Designing a minibinder against menaquinone-dependent protoporphyrinogen oxidase

Our target is menaquinone-dependent protoporphyrinogen oxidase from Geodermatophilaceae.

The target sequence, which may be one domain of the protein: MSGQRVLVAVASRHGGTAGVAGSVADGLREGLGSGAVVEVRPVTEVDDVTGYDAVVVGSAVYHGHWLEAARDMVLRCAIDLWDRPVWIFSSGPVGARGRPPQELLEADEVLVQTRAREHRVFAGRLDRAGLGAAERAVAGLLFLPEGDRRDPADARAWGRAIAASLTAGQPGR

The starting binder: MKSEEEEALERAKKGAKFYKKEYEKYKKKGNERKVKRVIEQAEAMLGVSFPTILELAEKLAKQ

Every structure and outcome we discuss comes from computation, and no affinity has been measured.

We begin with p.Phe18Tyr, which is predicted to diminish binding sharply. In the starting design, Phe18 lies on the binder's first helix and rests against Leu75, Arg76, Ala78 and Ile79 of the target. Tyrosine adds only a hydroxyl, which may be hard to accommodate on this largely nonpolar patch. The mutant cannot be placed reliably on the target, however, so that remains a guess. We keep phenylalanine.

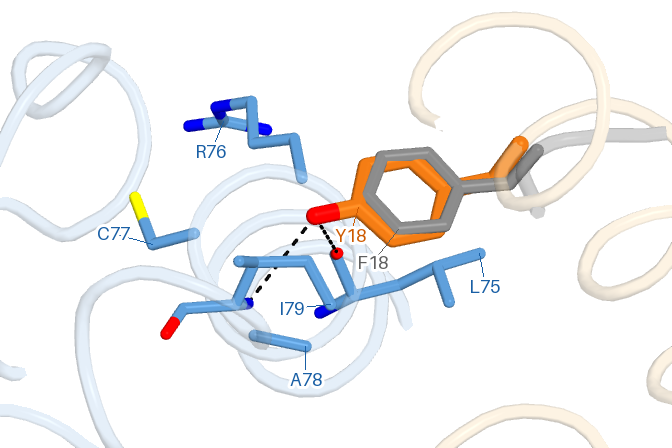
Here is p.Phe18Tyr beside target residues Leu75 to Ile79, with the old side chain in gray, the new one in orange and the target's residues in blue. In every panel, a dashed line is a polar contact in that particular model; the discussion ignores those that don't recur across predictions.

With p.Ala44Leu, on the second helix, predicted affinity is much higher. Alanine only grazes the target's Val112, whereas leucine reaches both Val112 and Trp82. The likely benefit is that more hydrophobic surface is shielded from water. Elsewhere, binder Arg11 gives up its salt bridge to target Glu109 and settles against target Arg71. This mutant becomes the best design so far.

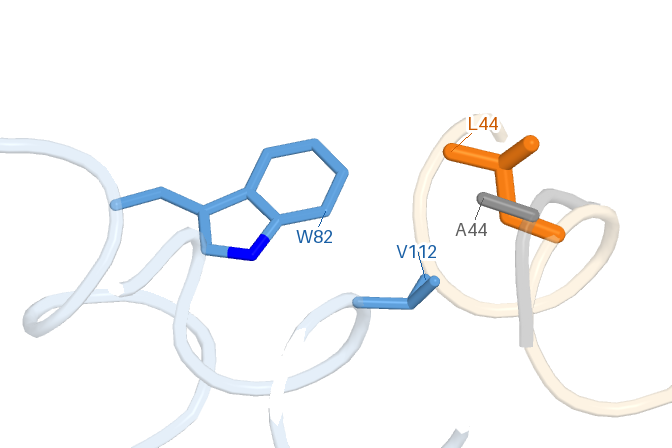
The edit p.Ala44Leu is shown with the target's Trp82 and Val112.

On top of that comes p.Gly15Asn, and the mutant is expected to be a stronger binder. Glycine, in the first helix, hardly meets target Leu75, while asparagine offers an amide that hydrogen bonds to target Gln113. Neighboring contacts adjust as well. Binder Lys14 now touches Leu75, Glu22 touches Ile79, and Arg37 hydrogen bonds to the Ile79 backbone, although Phe18 slips away from Ala78. The new polar pairing and these adjustments may both contribute. We carry Asn15 forward with Leu44.

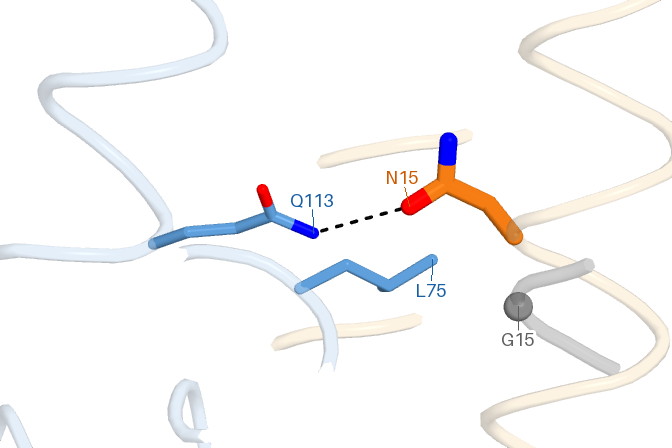
Target residues Leu75 and Gln113 accompany this view of p.Gly15Asn.

The next edit, p.Phe18Leu, is predicted to diminish binding greatly. In the best design so far, the phenylalanine ring lies against the target's Leu75, Arg76 and Ile79. Leucine is also hydrophobic, but it is smaller and branched, and the mutant has no dependable bound structure. A broad, flat face may be what this patch needs, so Phe18 stays.

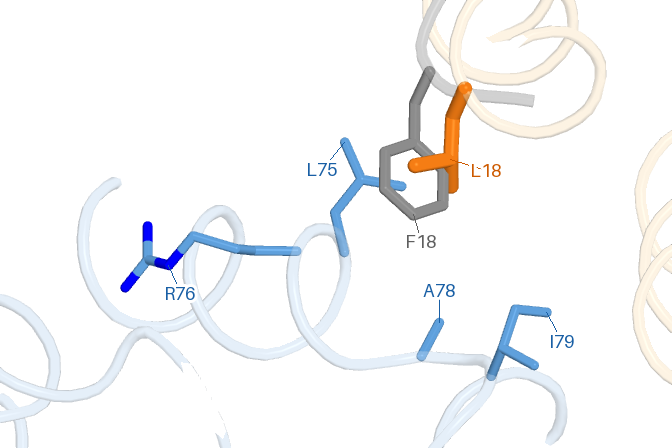
This close-up shows p.Phe18Leu with Leu75, Arg76, Ala78 and Ile79 of the target.

Now take p.Val38Ala in the second helix, which is predicted to boost binding. Valine sits against target Ile79, and alanine only brushes it. Binder Lys14 also loses touch with target Leu75. These contacts do not explain the gain. Alanine generally suits a helix better than valine does, and a smaller side chain might ease crowding near Ile79, but both ideas are inferences. Ala38 joins Asn15 and Leu44 in the best design so far.

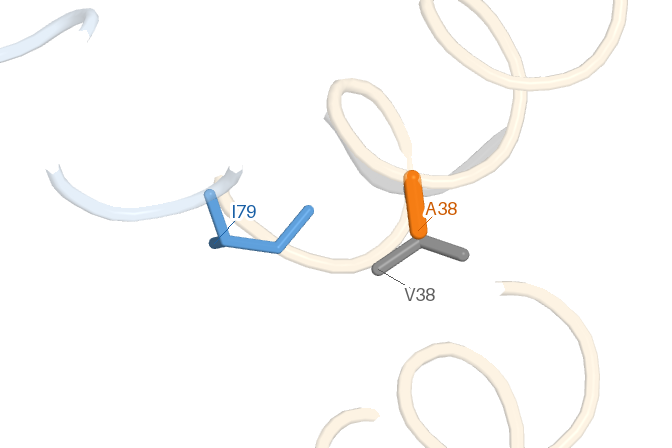
Here p.Val38Ala appears next to the target's Ile79.

Predicted affinity is lower for p.Arg33His. Arg33, on the second helix, forms a salt bridge with target Asp83. Histidine still hydrogen bonds to that aspartate, but it is shorter and usually uncharged, so the attraction is probably weaker. Binder Arg37 also loses its hydrogen bond to the target's Ile79 backbone and comes close to the like charge of target Arg115. We retain the arginine.

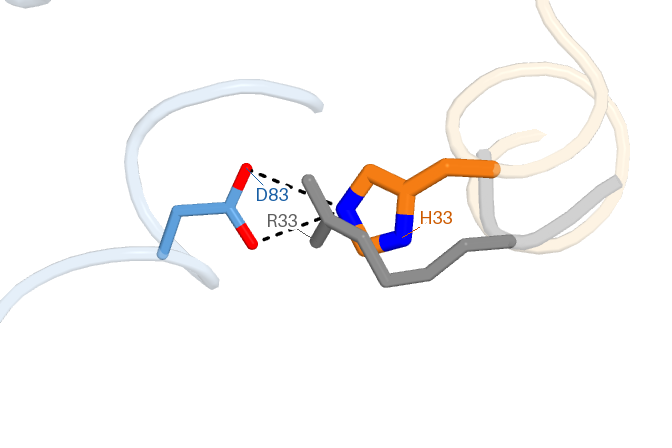
The edit p.Arg33His is drawn with Asp83 of the target.

One helical turn along, p.Arg37Ile is expected to make a weaker binder. This arginine does several jobs on the target: it leans on Ile79 and Trp82, hydrogen bonds to the Ile79 backbone, and pairs its charge with Asp83. Isoleucine preserves only the packing. Binder Lys14 regains target Leu75, but Glu4 loses a hydrogen bond to target His65 and Tyr19 leaves Leu75. Hydrophobic contact alone seems unable to replace arginine's charged tip, and we set this mutant aside.

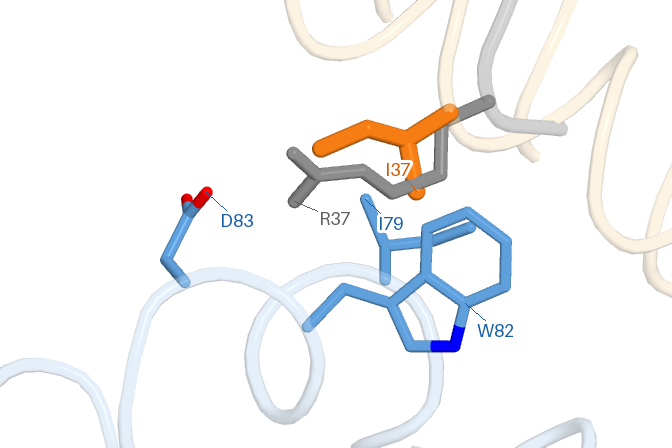
We see p.Arg37Ile with target residues Ile79, Trp82 and Asp83.

Back on the first helix, p.Lys14Glu gives a much lower predicted affinity. Lysine forms salt bridges with the target's Glu68 and Asp72. Glutamate forfeits them and puts a negative charge near Asp72, so attraction presumably turns into repulsion. It does touch target Leu75, and binder Arg11 recovers its bridge to target Glu109, but binder Phe18 parts from Ile79 and Tyr19 from Leu75. Lys14 remains in place.

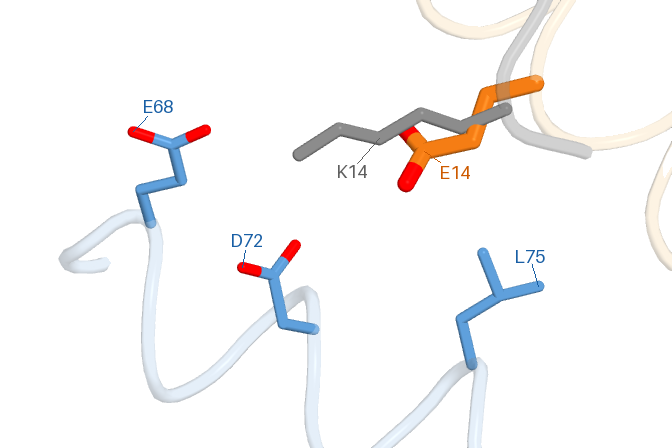
The target's Glu68, Asp72 and Leu75 are shown around p.Lys14Glu.

The p.Tyr19Asn mutant is expected to be a far weaker binder. In the best design so far, this first-helix tyrosine lies against target Leu75 and Ile79 and hydrogen bonds to target Gln113. Asparagine can make hydrogen bonds too, but it lacks the ring and the reach, which probably leaves the hydrophobic surface poorly covered. No trustworthy bound arrangement emerges to check that idea. We stay with tyrosine.

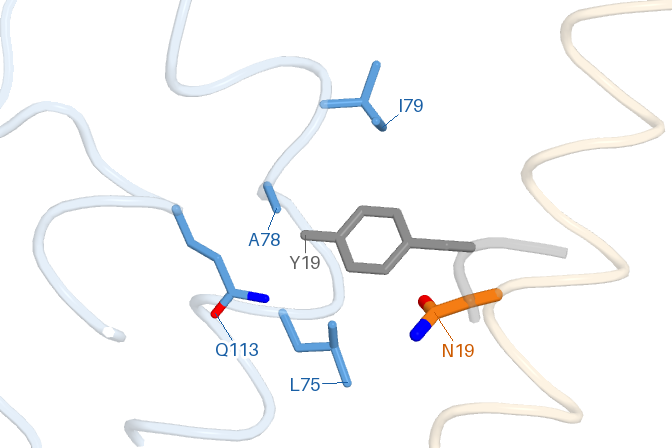
The p.Tyr19Asn mutant is laid onto the earlier design's pose, beside target Leu75, Ala78, Ile79 and Gln113.

For p.Gln41Trp, in the second helix, predicted affinity falls steeply. Glutamine fits against the target's Ala78 and Trp82 and hydrogen bonds to the Ala78 backbone. Tryptophan is much bulkier and rigid, and it may be unable either to fit that space or to reproduce the bond. The mutant's position on the target is uncertain, so a clash is only a possibility. Gln41 is kept.

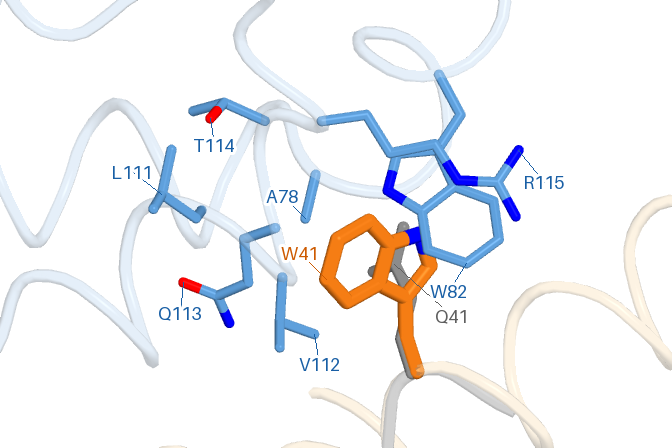
The p.Gln41Trp mutant is superimposed on the earlier design's pose, with target Ala78, Trp82 and Leu111 to Arg115.

We return to position 33 with p.Arg33Tyr, which is predicted to diminish binding. The salt bridge to target Asp83 becomes a hydrogen bond, and no other contact changes. That makes this a cleaner comparison than histidine offered. Both replacements reach the aspartate and both fall short, which suggests that the positive charge itself is valuable. Arg33 stays.

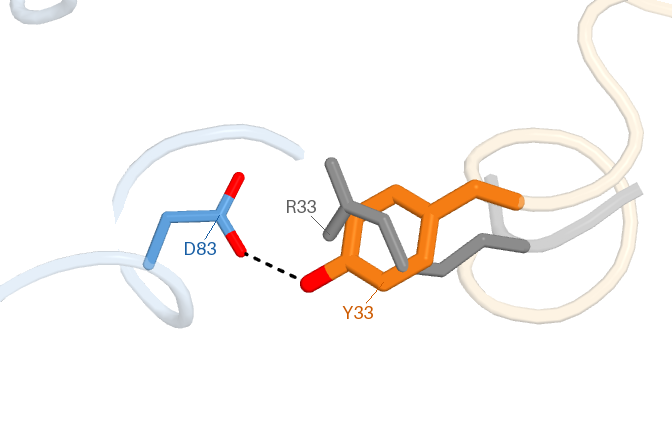
This view shows p.Arg33Tyr alongside the target's Asp83.

Next is p.Phe18Met, and we expect a much weaker binder. Methionine is hydrophobic and flexible, so in principle it could mold itself to target Leu75, Arg76 and Ile79, where the phenyl ring sits. Yet the calculation finds no convincing placement for the mutant. As with leucine, a nonpolar chain appears to be a poor substitute for the ring, and we keep Phe18.

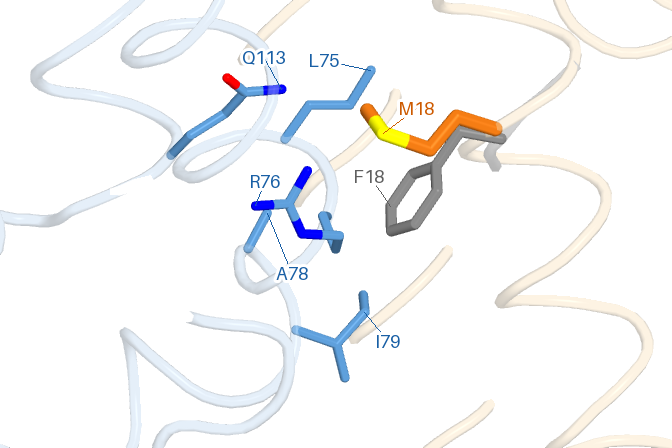
The p.Phe18Met mutant is overlaid on the earlier design's pose, near target Leu75, Arg76, Ala78, Ile79 and Gln113.

The edit p.Gln41Tyr is predicted to diminish binding severely. It removes the amide that bonds to the target's Ala78 backbone and introduces a ring where glutamine nestles against Ala78 and Trp82. Again we have no reliable complex to inspect. Tyrosine and tryptophan together suggest that this site prefers a slender polar side chain, although they cannot separate the cost of bulk from that of losing the amide. Glutamine remains.

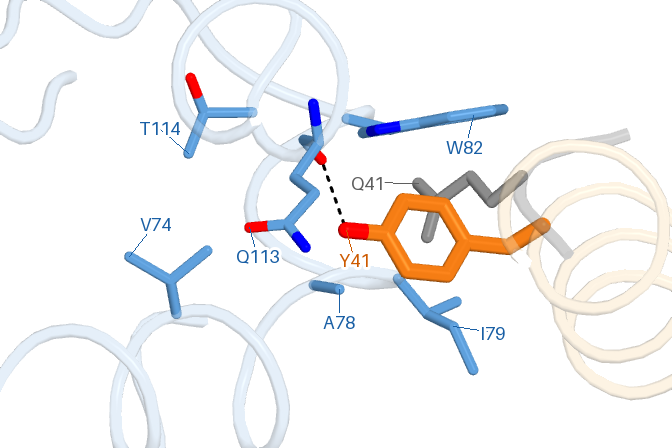
Here is p.Gln41Tyr among target residues Val74, Ala78, Ile79, Trp82, Gln113 and Thr114.

With p.Glu22Gln, on the first helix, predicted affinity is far lower. Both side chains rest on target Ile79, so the local contact does not account for the drop. The differences appear elsewhere. Binder Glu4 loses its hydrogen bond to target His65, Lys14 its salt bridge to Glu68, and Asn15 its hydrogen bond to Gln113. In exchange, binder Arg11 pairs with Glu109 and Lys14 touches Leu75. Removing the charge may subtly reposition the helix, though the cause is unclear. We retain Glu22.

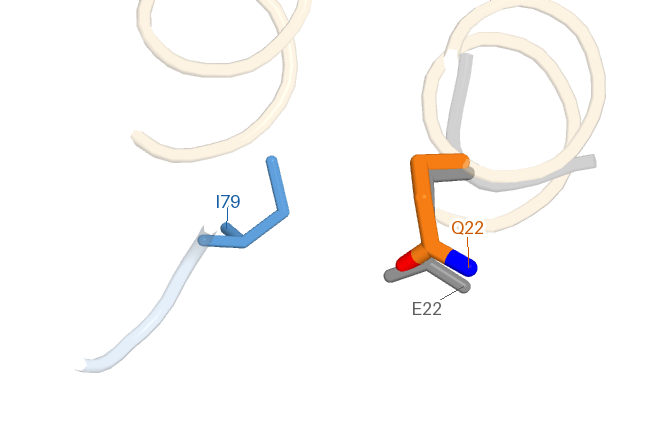
The edit p.Glu22Gln is pictured with Ile79 of the target.

We now revisit p.Phe18Leu, this time with Ala38 present, and the mutant is again expected to be a far weaker binder. Phenylalanine covers target Leu75, Arg76 and Ile79 as before, while the leucine version still cannot be positioned with any assurance. Trimming position 38 does not appear to make the ring dispensable, so the best design so far is unchanged.

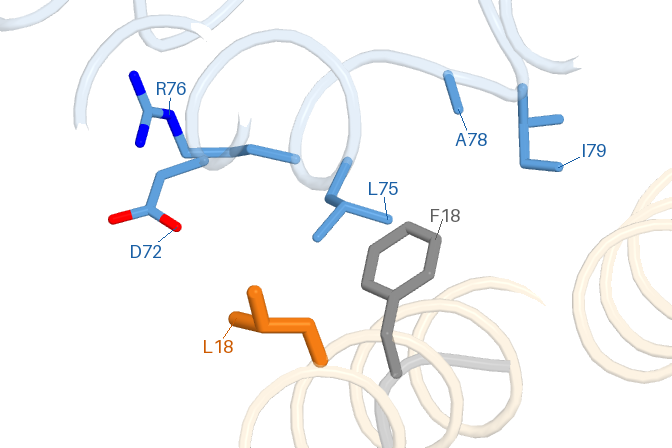
This close-up of p.Phe18Leu includes the target's Asp72, Leu75, Arg76, Ala78 and Ile79.

Consider p.Lys14Phe, which is predicted to diminish binding by a wide margin. The ring lies against target Leu75 but cannot replace the salt bridges to Glu68 and Asp72. Binder Arg11 regains target Glu109, while Glu4 loses its hydrogen bond to His65, Asn15 loses its bond to Gln113, and Phe18 leaves Arg76. Since a neutral residue fares badly here just as an acidic one does, the loss of the positive charge probably matters even without repulsion. We keep lysine.

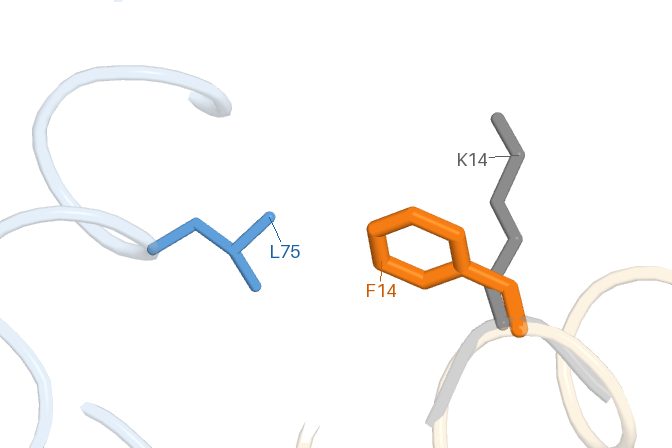
For p.Lys14Phe, the old binder is laid onto the new pose, with target Leu75 drawn.

We come back to p.Phe18Tyr, now in the best design so far, and predicted affinity is essentially unchanged. Tyrosine preserves the ring's contacts with target Leu75, Arg76 and Ile79 and adds hydrogen bonds to the backbone of Leu75 and Arg76. Those bonds may merely repay the cost of taking the hydroxyl out of water. The same edit was very damaging in the starting design, so its effect depends on context, though we cannot say which of the retained edits makes it tolerable. With no clear gain, Phe18 stays.

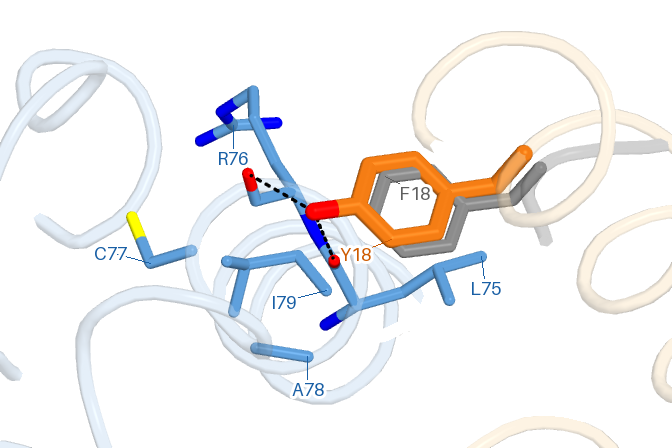
Target residues Leu75 to Ile79 are shown with p.Phe18Tyr.

The best design overall therefore combines p.Gly15Asn, p.Val38Ala and p.Ala44Leu. It is expected to be a much stronger binder than the starting design, and its interface is modelled with confidence.

Its sequence is: MKSEEEEALERAKKNAKFYKKEYEKYKKKGNERKVKRAIEQAELMLGVSFPTILELAEKLAKQ

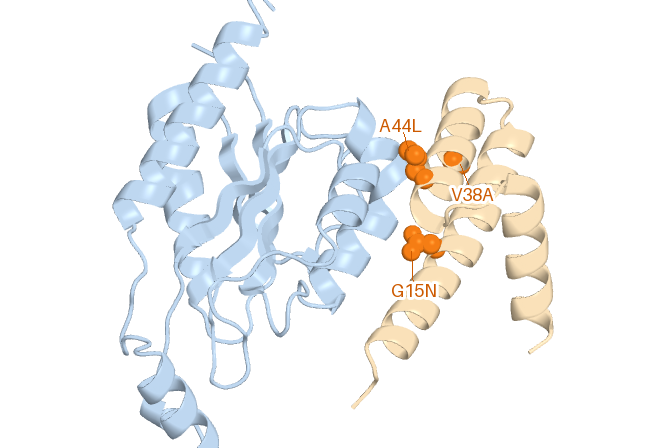
The whole final complex has the target in pale blue, the binder in pale orange, and the side chains that differ from the start as orange spheres.

So what does this target want from a binder? The predictions favor aromatic cover for the hydrophobic surface around its Leu75 and Ile79, supplied by binder Phe18 and Tyr19. They also favor a larger hydrophobic residue, leucine, at position 44 beside target Val112, and a small one, alanine, at position 38 beside Ile79. Within that surface, they favor amides with specific partners: binder Asn15 for target Gln113, and Gln41 for the Ala78 backbone.

Around the hydrophobic center, the predictions favor positive charges facing the target's acids, with binder Lys14 at Glu68 and Asp72, and Arg33 and Arg37 at Asp83. Glutamate is preferred to glutamine at position 22, for reasons that remain uncertain. Binder Lys34 and Glu40 also form modelled salt bridges, with target Asp80 and Arg115 respectively, and Met45 lies against Glu109, Val112 and Gln113, but none of these positions is tested here.

The predictions argue against removing the rings at positions 18 and 19, putting a large aromatic residue at 41, reversing the charge at 14, or trading the positive charges at 14, 33 and 37 for packing or neutral hydrogen bonds. Tyrosine at 18 is at best an even exchange, and only in the improved design.